Q: The target is a rhodanese domain-containing protein from Actinomycetota.

Target sequence: MAVGTNRRTLEELLDAARARIKQLEPAQAFAEAERGAVLIDIRSDFDRERDGIIPGSLHIPRTVLEWRLDPESSWRNPHVGGLDEQILLLCDHGFSSSFAAANLIDLGFARAGDIVGGFAAWQAAGLPTSPSPRYRRQPGEPAGMRPADP

Starting binder: DDDEDLSEEERAARKEQRKEYYIAAFRILIRNLRRARSAASSAEEFLEDGADVLEQRPALLKQFIKFLLSSQ

Folding the sequences together gives this model.
């Protein structure tokens, strides 16, 4: 076995993550949100301030996502229901959301998925956006700092 | 879509569809607020975890008004 064959490339990791989740085009994701799916925006505050938000989406930054969603976590976000919820993650271009959605599958959110092409594709599809609300520190985040890596 | 060659009829149809998208977005937002109220164990919890959602309503309304006043 040649050197480097014991690692996986980014493309291989992304393909593996995407094989475990459902990916929806922006218009499909919007239709599912109308039917009760929970859209979660995992982008940073900077991206939201720069580009705006998807109306009706929840903001849970990628850095705190898992303990804001894990049912056993003391920092659980009450706006997210049980493990049967359809959760659709949004990032800027639809890459990190695929990894995050695969993590949610492991947490027991069997219907977790993401939005193809992220916020950029949402805008290109002509779907509604609005200005970002004021930034608010997530429960559990240190003041003025990003959460520490686990 | 930013296609400059759209006919007047096509442009009107797209604006009507986008209007319907905004109305649907308001419905989603209202449902999310009701869910958060039902799930919160205290007023403080609702206000802290729901602040982002609460502030979305006036922002969406401003955006909708801008849309209605535009040619798009």
């Amino acid at each position: 076995m040649a050197v480097g064959t014991n690692r996986r490339t980014l493309e291989e990791l992304l393909d593996a993550a995407r094989a475990r989740i459902k990916q929806l085009e922006p218009a499909q994701a919007f239709a599912e949100a109308e039917r009760g799916a929970v859209l979660i925006d995992i982008r940073s505050d900077f991206d939201r301030e720069r580009d705006g938000i998807i109306p009706g989406s929840l903001h849970i930054p990628r850095t705190v996502l898992e303990w804001r969603l894990d049912p056993e976590s003391s920092w659980r976000n009450p706006h997210v229901g049980g493990l049967d919820e359809q959760i659709l993650l949004l990032c800027d271009h639809g890459f990190s959301s695929s990894f995050a959605a695969a993590n949610l599958i492991d947490l027991g959110f069997a219907r977790a998925g993401d939005i193809v092409g992220g916020f950029a594709a949402w805008q290109a599809a002509g779907l509604p956006t609005s200005p970002s609300p004021r930034y608010r520190r997530q429960p559990g985040e240190p003041a003025g700092m990003r959460p520490a890596d686990p | 879509d930013d296609d400059e060659d759209l006919s007047e009829e096509e442009r009107a149809a797209r604006k009507e569809q986008r209007k319907e998208y905004y109305i649907a977005a308001f419905r989603i937002l209202i449902r999310n607020l009701r869910r958060a109220r039902s799930a919160a164990s205290s007023a403080e919890e609702f206000l802290e975890d729901g602040a982002d959602v609460l502030e979305q309503r006036p922002a969406l309304l401003k955006q909708f008004i801008k849309f209605l006043l535009s040619s798009q």

A: All structures and binding effects discussed here are inferred by computation, not observed.

Q: The starting binder is the reference. What do the swaps Y22M and E55K do to it?

A: Y22, on helix 1, rests against target P128. E55, on helix 2, touches target P133, hydrogen-bonds to the R134 backbone and forms a salt bridge with R136. The mutant is predicted to bind far more weakly and cannot be placed reliably. Lysine may repel target R136, though either swap could be responsible.

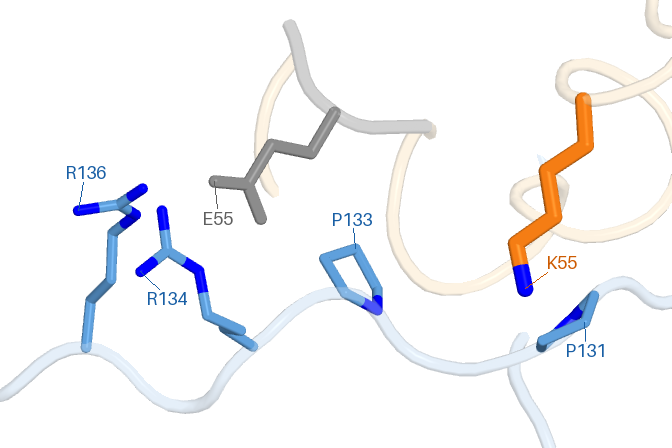
E55K overlaid on the reference pose near target P133, R134 and R136, with the old side chain gray, the new orange and target residues blue. The close-ups each come from a single predicted structure, whose polar contacts are dashed; the text counts only contacts that most of the models share.

Q: What about Q56V?

A: Q56, on helix 2, meets target I53 and hydrogen-bonds to the backbone of target G56 and S57. This mutant greatly underperforms in silico, with no dependable binding mode. Valine's side chain cannot form those bonds, which probably explains the loss.

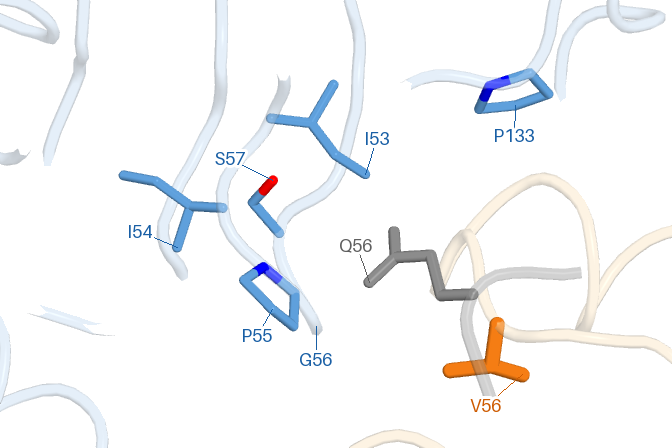
Q56V beside target I53, G56 and S57.

Q: And Y21F, on helix 1?

A: Y21 lies against target F30, L127 and P128. The mutant is a poorer predicted binder. Phenylalanine keeps those neighbours, and binder R35 gains a hydrogen bond to the target G36 backbone, so the contacts do not explain why losing the hydroxyl matters.

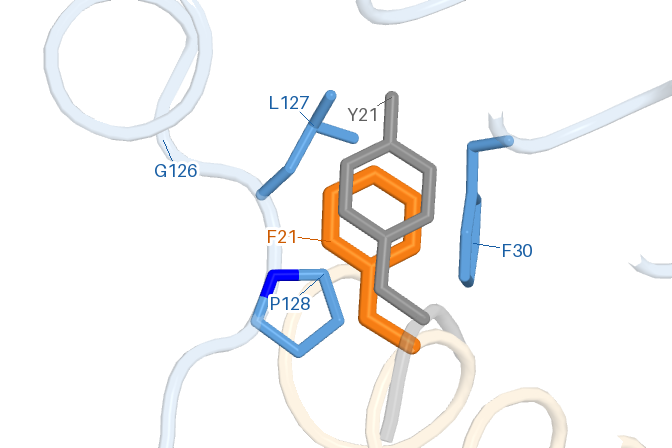
Y21F beside target F30, L127 and P128.

Q: Suppose Y21F comes with L60V?

A: Besides Y21's hydrophobic patch, this involves helix 2, where L60 touches target P55. The pair is expected to reduce affinity, and its placement is uncertain. Valine may fall short of the proline, but Y21F is already unfavourable alone.

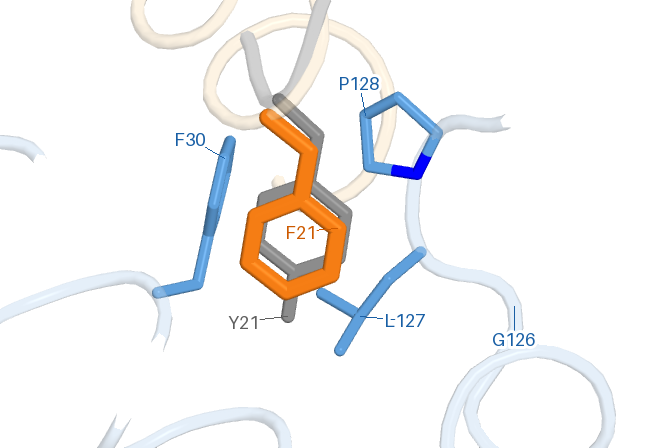
Y21F in the double mutant, near target F30, L127 and P128.

Q: How does A36P fare?

A: A36, on helix 1, sits against target H79. The mutant underperforms in silico and has no clear docking position. Proline lacks a backbone amide hydrogen and may distort the helix.

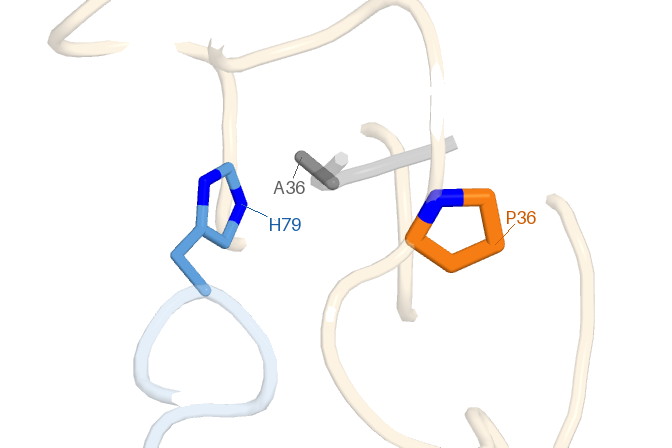
A36P overlaid on the reference pose beside target H79.

Q: What happens with Q63H?

A: Q63, on helix 2, leans on target S130 and P131. The mutant is expected to be a weaker binder. Histidine retains only P131, perhaps because its rigid ring adapts less well to this loop. Elsewhere, binder R35 trades its salt bridge with target E85 for a hydrogen bond to the target G36 backbone.

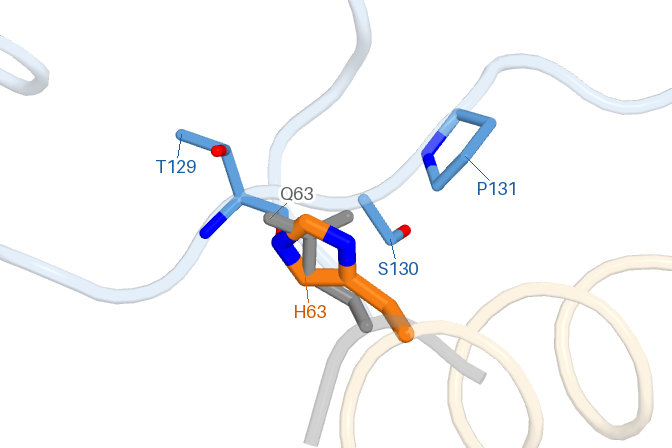
Q63H beside target T129, S130 and P131.

Q: And A36L together with L60K?

A: The original residues contact target H79 and P55, respectively. This is a much poorer predicted binder, with no trustworthy geometry. Leucine may crowd the histidine, or lysine may bring charge into a nonpolar contact; the effects cannot be separated.

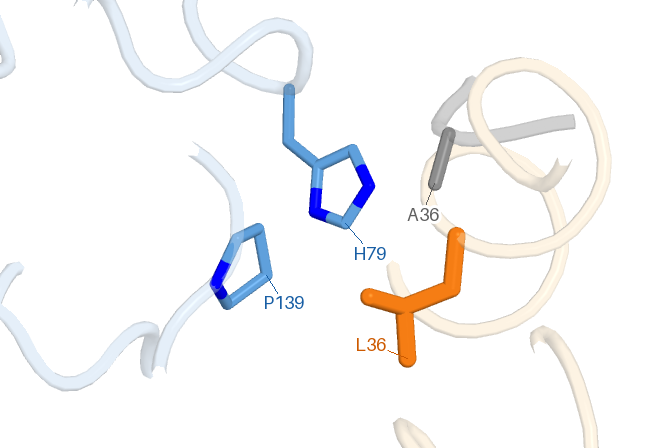
A36L with target H79 and P139.

Q: What about R18K with L60I?

A: R18, on helix 1, grazes target G126, while L60 meets target P55. The mutant is predicted to bind more weakly, and its contacts are unresolved. Both swaps preserve chemical character, so side-chain shape may matter at one or both sites.

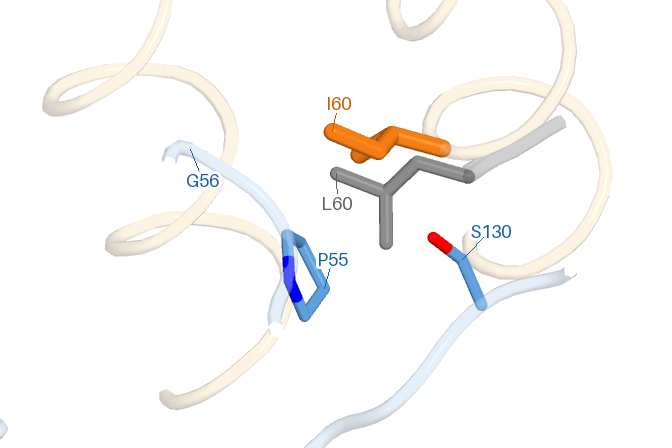
L60I near target P55, G56 and S130.

Q: What do A59L and Q63K do?

A: Both sit on helix 2 by target S130 and P131, which Q63 contacts and A59 only brushes. The mutant outperforms the reference in silico and replaces it. L59 reaches target P131 and P133, K63 hydrogen-bonds to the backbone and side chain of target T129, and binder Q56 gains contact with target P133. Leucine plausibly suits the nonpolar proline rings, though neither swap is isolated here.

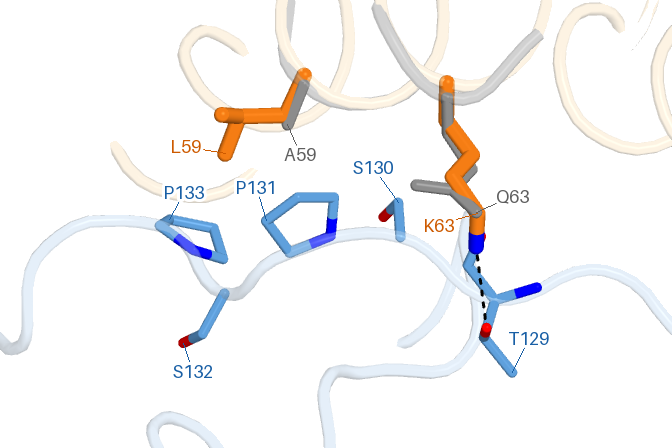
Q63K and A59L along target T129 to P133.

Q: From that reference, what about L29F and K63E?

A: L29, on helix 1, touches target G56, and K63 bonds to target T129. The pair is expected to reduce affinity sharply. F29 finds no stable partner, while E63 lies against target S130 and P131 without the T129 bonds. Binder Y22 and E55 also lose their contact with target P128 and bond to target R134, respectively. The bulky ring may shift the binder, but the charge reversal could contribute too.

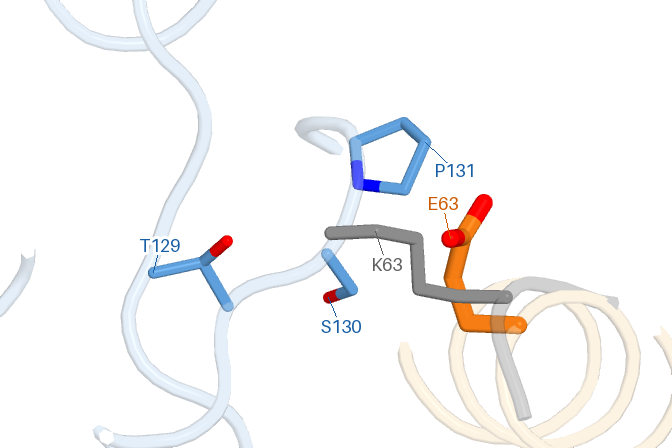
K63E beside target T129, S130 and P131.

Q: How does D52S turn out?

A: D52, on helix 2, forms a salt bridge with target R48 and touches target P133. The mutant is predicted to bind more tightly and becomes the reference. S52 meets target Y135 and hydrogen-bonds to the R137 backbone, while binder D49 gains target P139 and a bond to the G140 backbone. Some helix 1 contacts disappear. The smaller, neutral serine seems to let this target loop settle against helix 2, outweighing the lost salt bridge.

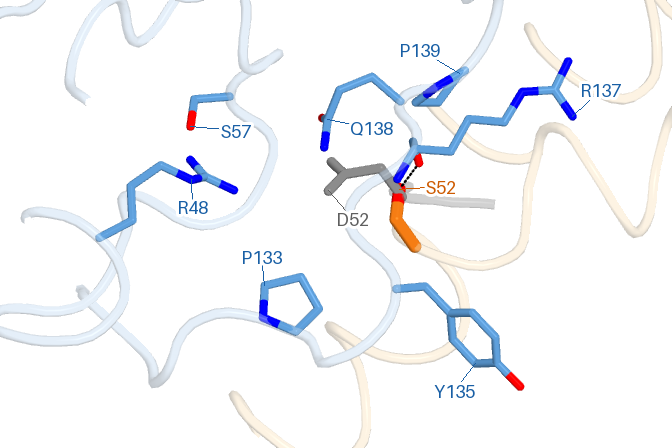
D52S among target R48, P133, Y135, R137 and P139.

Q: And L29M with R31K?

A: L29 now only skims target P55 and G56. R31, also on helix 1, hydrogen-bonds to the target A33 backbone and touches G36. The mutant is expected to be a far weaker binder, and no reliable complex emerges. Lysine may fail to reproduce arginine's bonding geometry, although methionine's part is unknown.

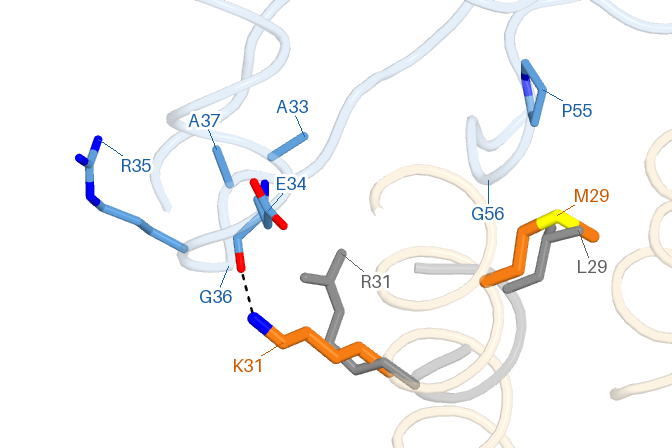
R31K and L29M near target A33, G36, P55 and G56.

Q: What comes of R35K and K63Q?

A: Binder R35, on helix 1, has only glancing contact with target G36, V38, H79 and E85; K63 bonds to target T129. This is a better predicted binder, and it becomes the reference. K35 just brushes target H79, the restored Q63 returns to target S130 and P131, and binder R31 gains a bond to the target E34 backbone. Neither swap can take sole credit, but the T129 bonds appear dispensable.

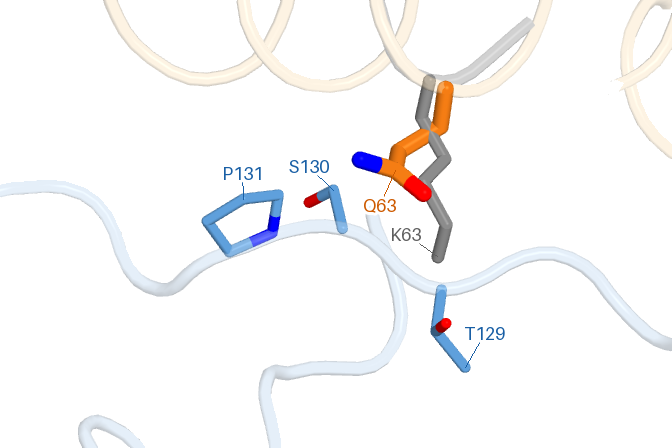
K63Q beside target T129, S130 and P131.

Q: What does A39E do?

A: A39, on helix 1, rests against target H79. The mutant underperforms heavily in silico and cannot be positioned with confidence. A longer, charged side chain may not fit where a methyl group does.

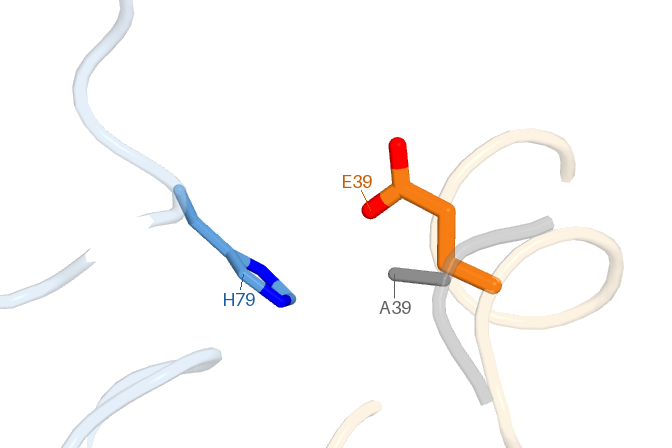
A39E overlaid on the reference pose beside target H79.

Q: How about Q56V with L59N?

A: Q56 touches target I53 and P133 and bonds to the G56 backbone; L59 covers target P131 and P133. The mutant is predicted to bind much more weakly, with its arrangement unresolved. Q56V was damaging alone, so the missing amide is a likely contributor.

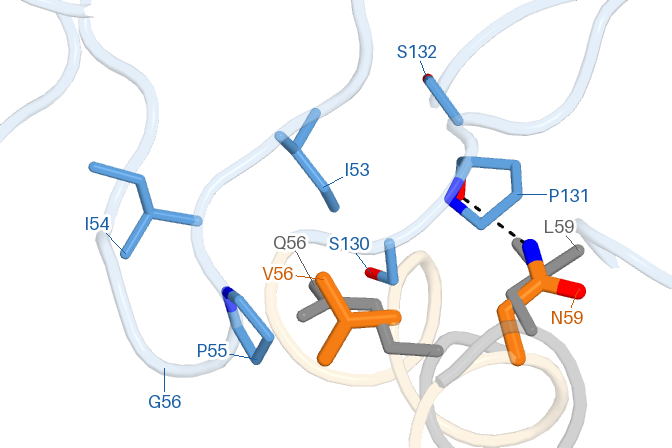
Q56V and L59N near target I53, G56 and P131.

Q: And L59N alone?

A: Replacing just the leucine on those two prolines is expected to reduce affinity greatly. N59 keeps target P131 but loses P133. Despite gains elsewhere, binder A51 and S52 lose target Y135, and binder E55 loses its bond to target R134. Leucine's nonpolar bulk probably helps hold this whole loop against helix 2.

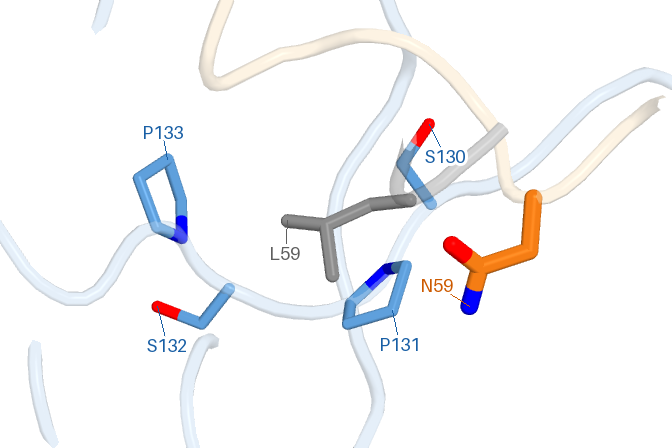
L59N along target S130 to P133.

Q: What about Y21Q with Q56V?

A: Y21 lies on target F30, L127 and P128, while Q56 engages target I53, G56 and P133. The result is a far poorer predicted binder without a credible binding mode. Losing the aromatic ring may hurt, but Q56V could account for the decline by itself.

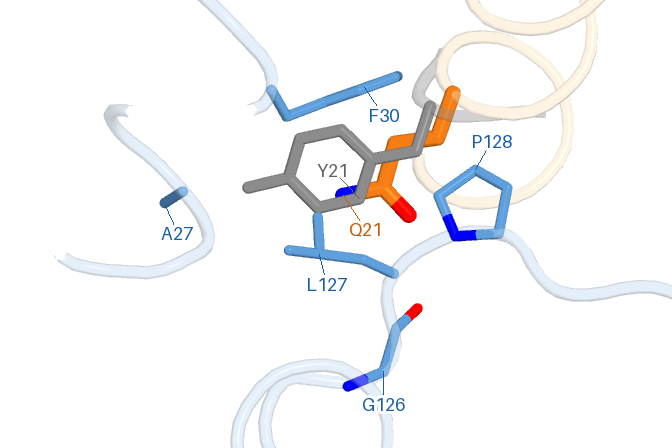
Y21Q beside target F30, L127 and P128.

Q: Which design is best overall?

A: The reference carrying R35K, D52S and A59L, with position 63 back to glutamine. It is expected to be a much stronger binder than the starting design, and its interface is predicted with confidence.

Final binder: DDDEDLSEEERAARKEQRKEYYIAAFRILIRNLRKARSAASSAEEFLEDGASVLEQRPLLLKQFIKFLLSSQ

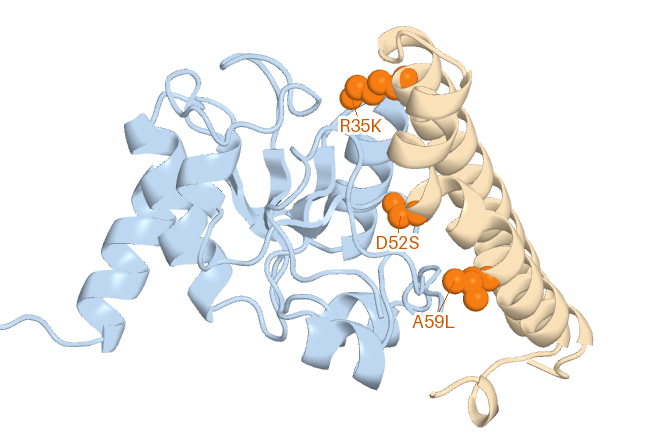
The final complex, with the target pale blue, the binder pale orange and side chains that differ from the start as orange spheres.

Q: So what does this target want from a binder?

A: The predictions favour nonpolar contact with its prolines and hydrogen bonds to its exposed backbone. On binder helix 2, single swaps support a small, neutral serine at 52 by target Y135 and R137, glutamine at 56 for the target G56 backbone, and leucine at 59 across target P131 and P133. Glutamine is preferred to histidine at 63.

On helix 1, they favour tyrosine at 21 against target F30, L127 and P128, and alanine at 36 and 39 near target H79. Binder I28 on target F30 and binder N32 bonding to target G56 also carry the modelled interface, though neither is varied. Keeping binder L29, R31 and L60 looks sensible, but that rests on paired swaps.

The predictions argue against valine at 56, asparagine at 59, proline at 36 and glutamate at 39, and even against removing the hydroxyl of binder Y21.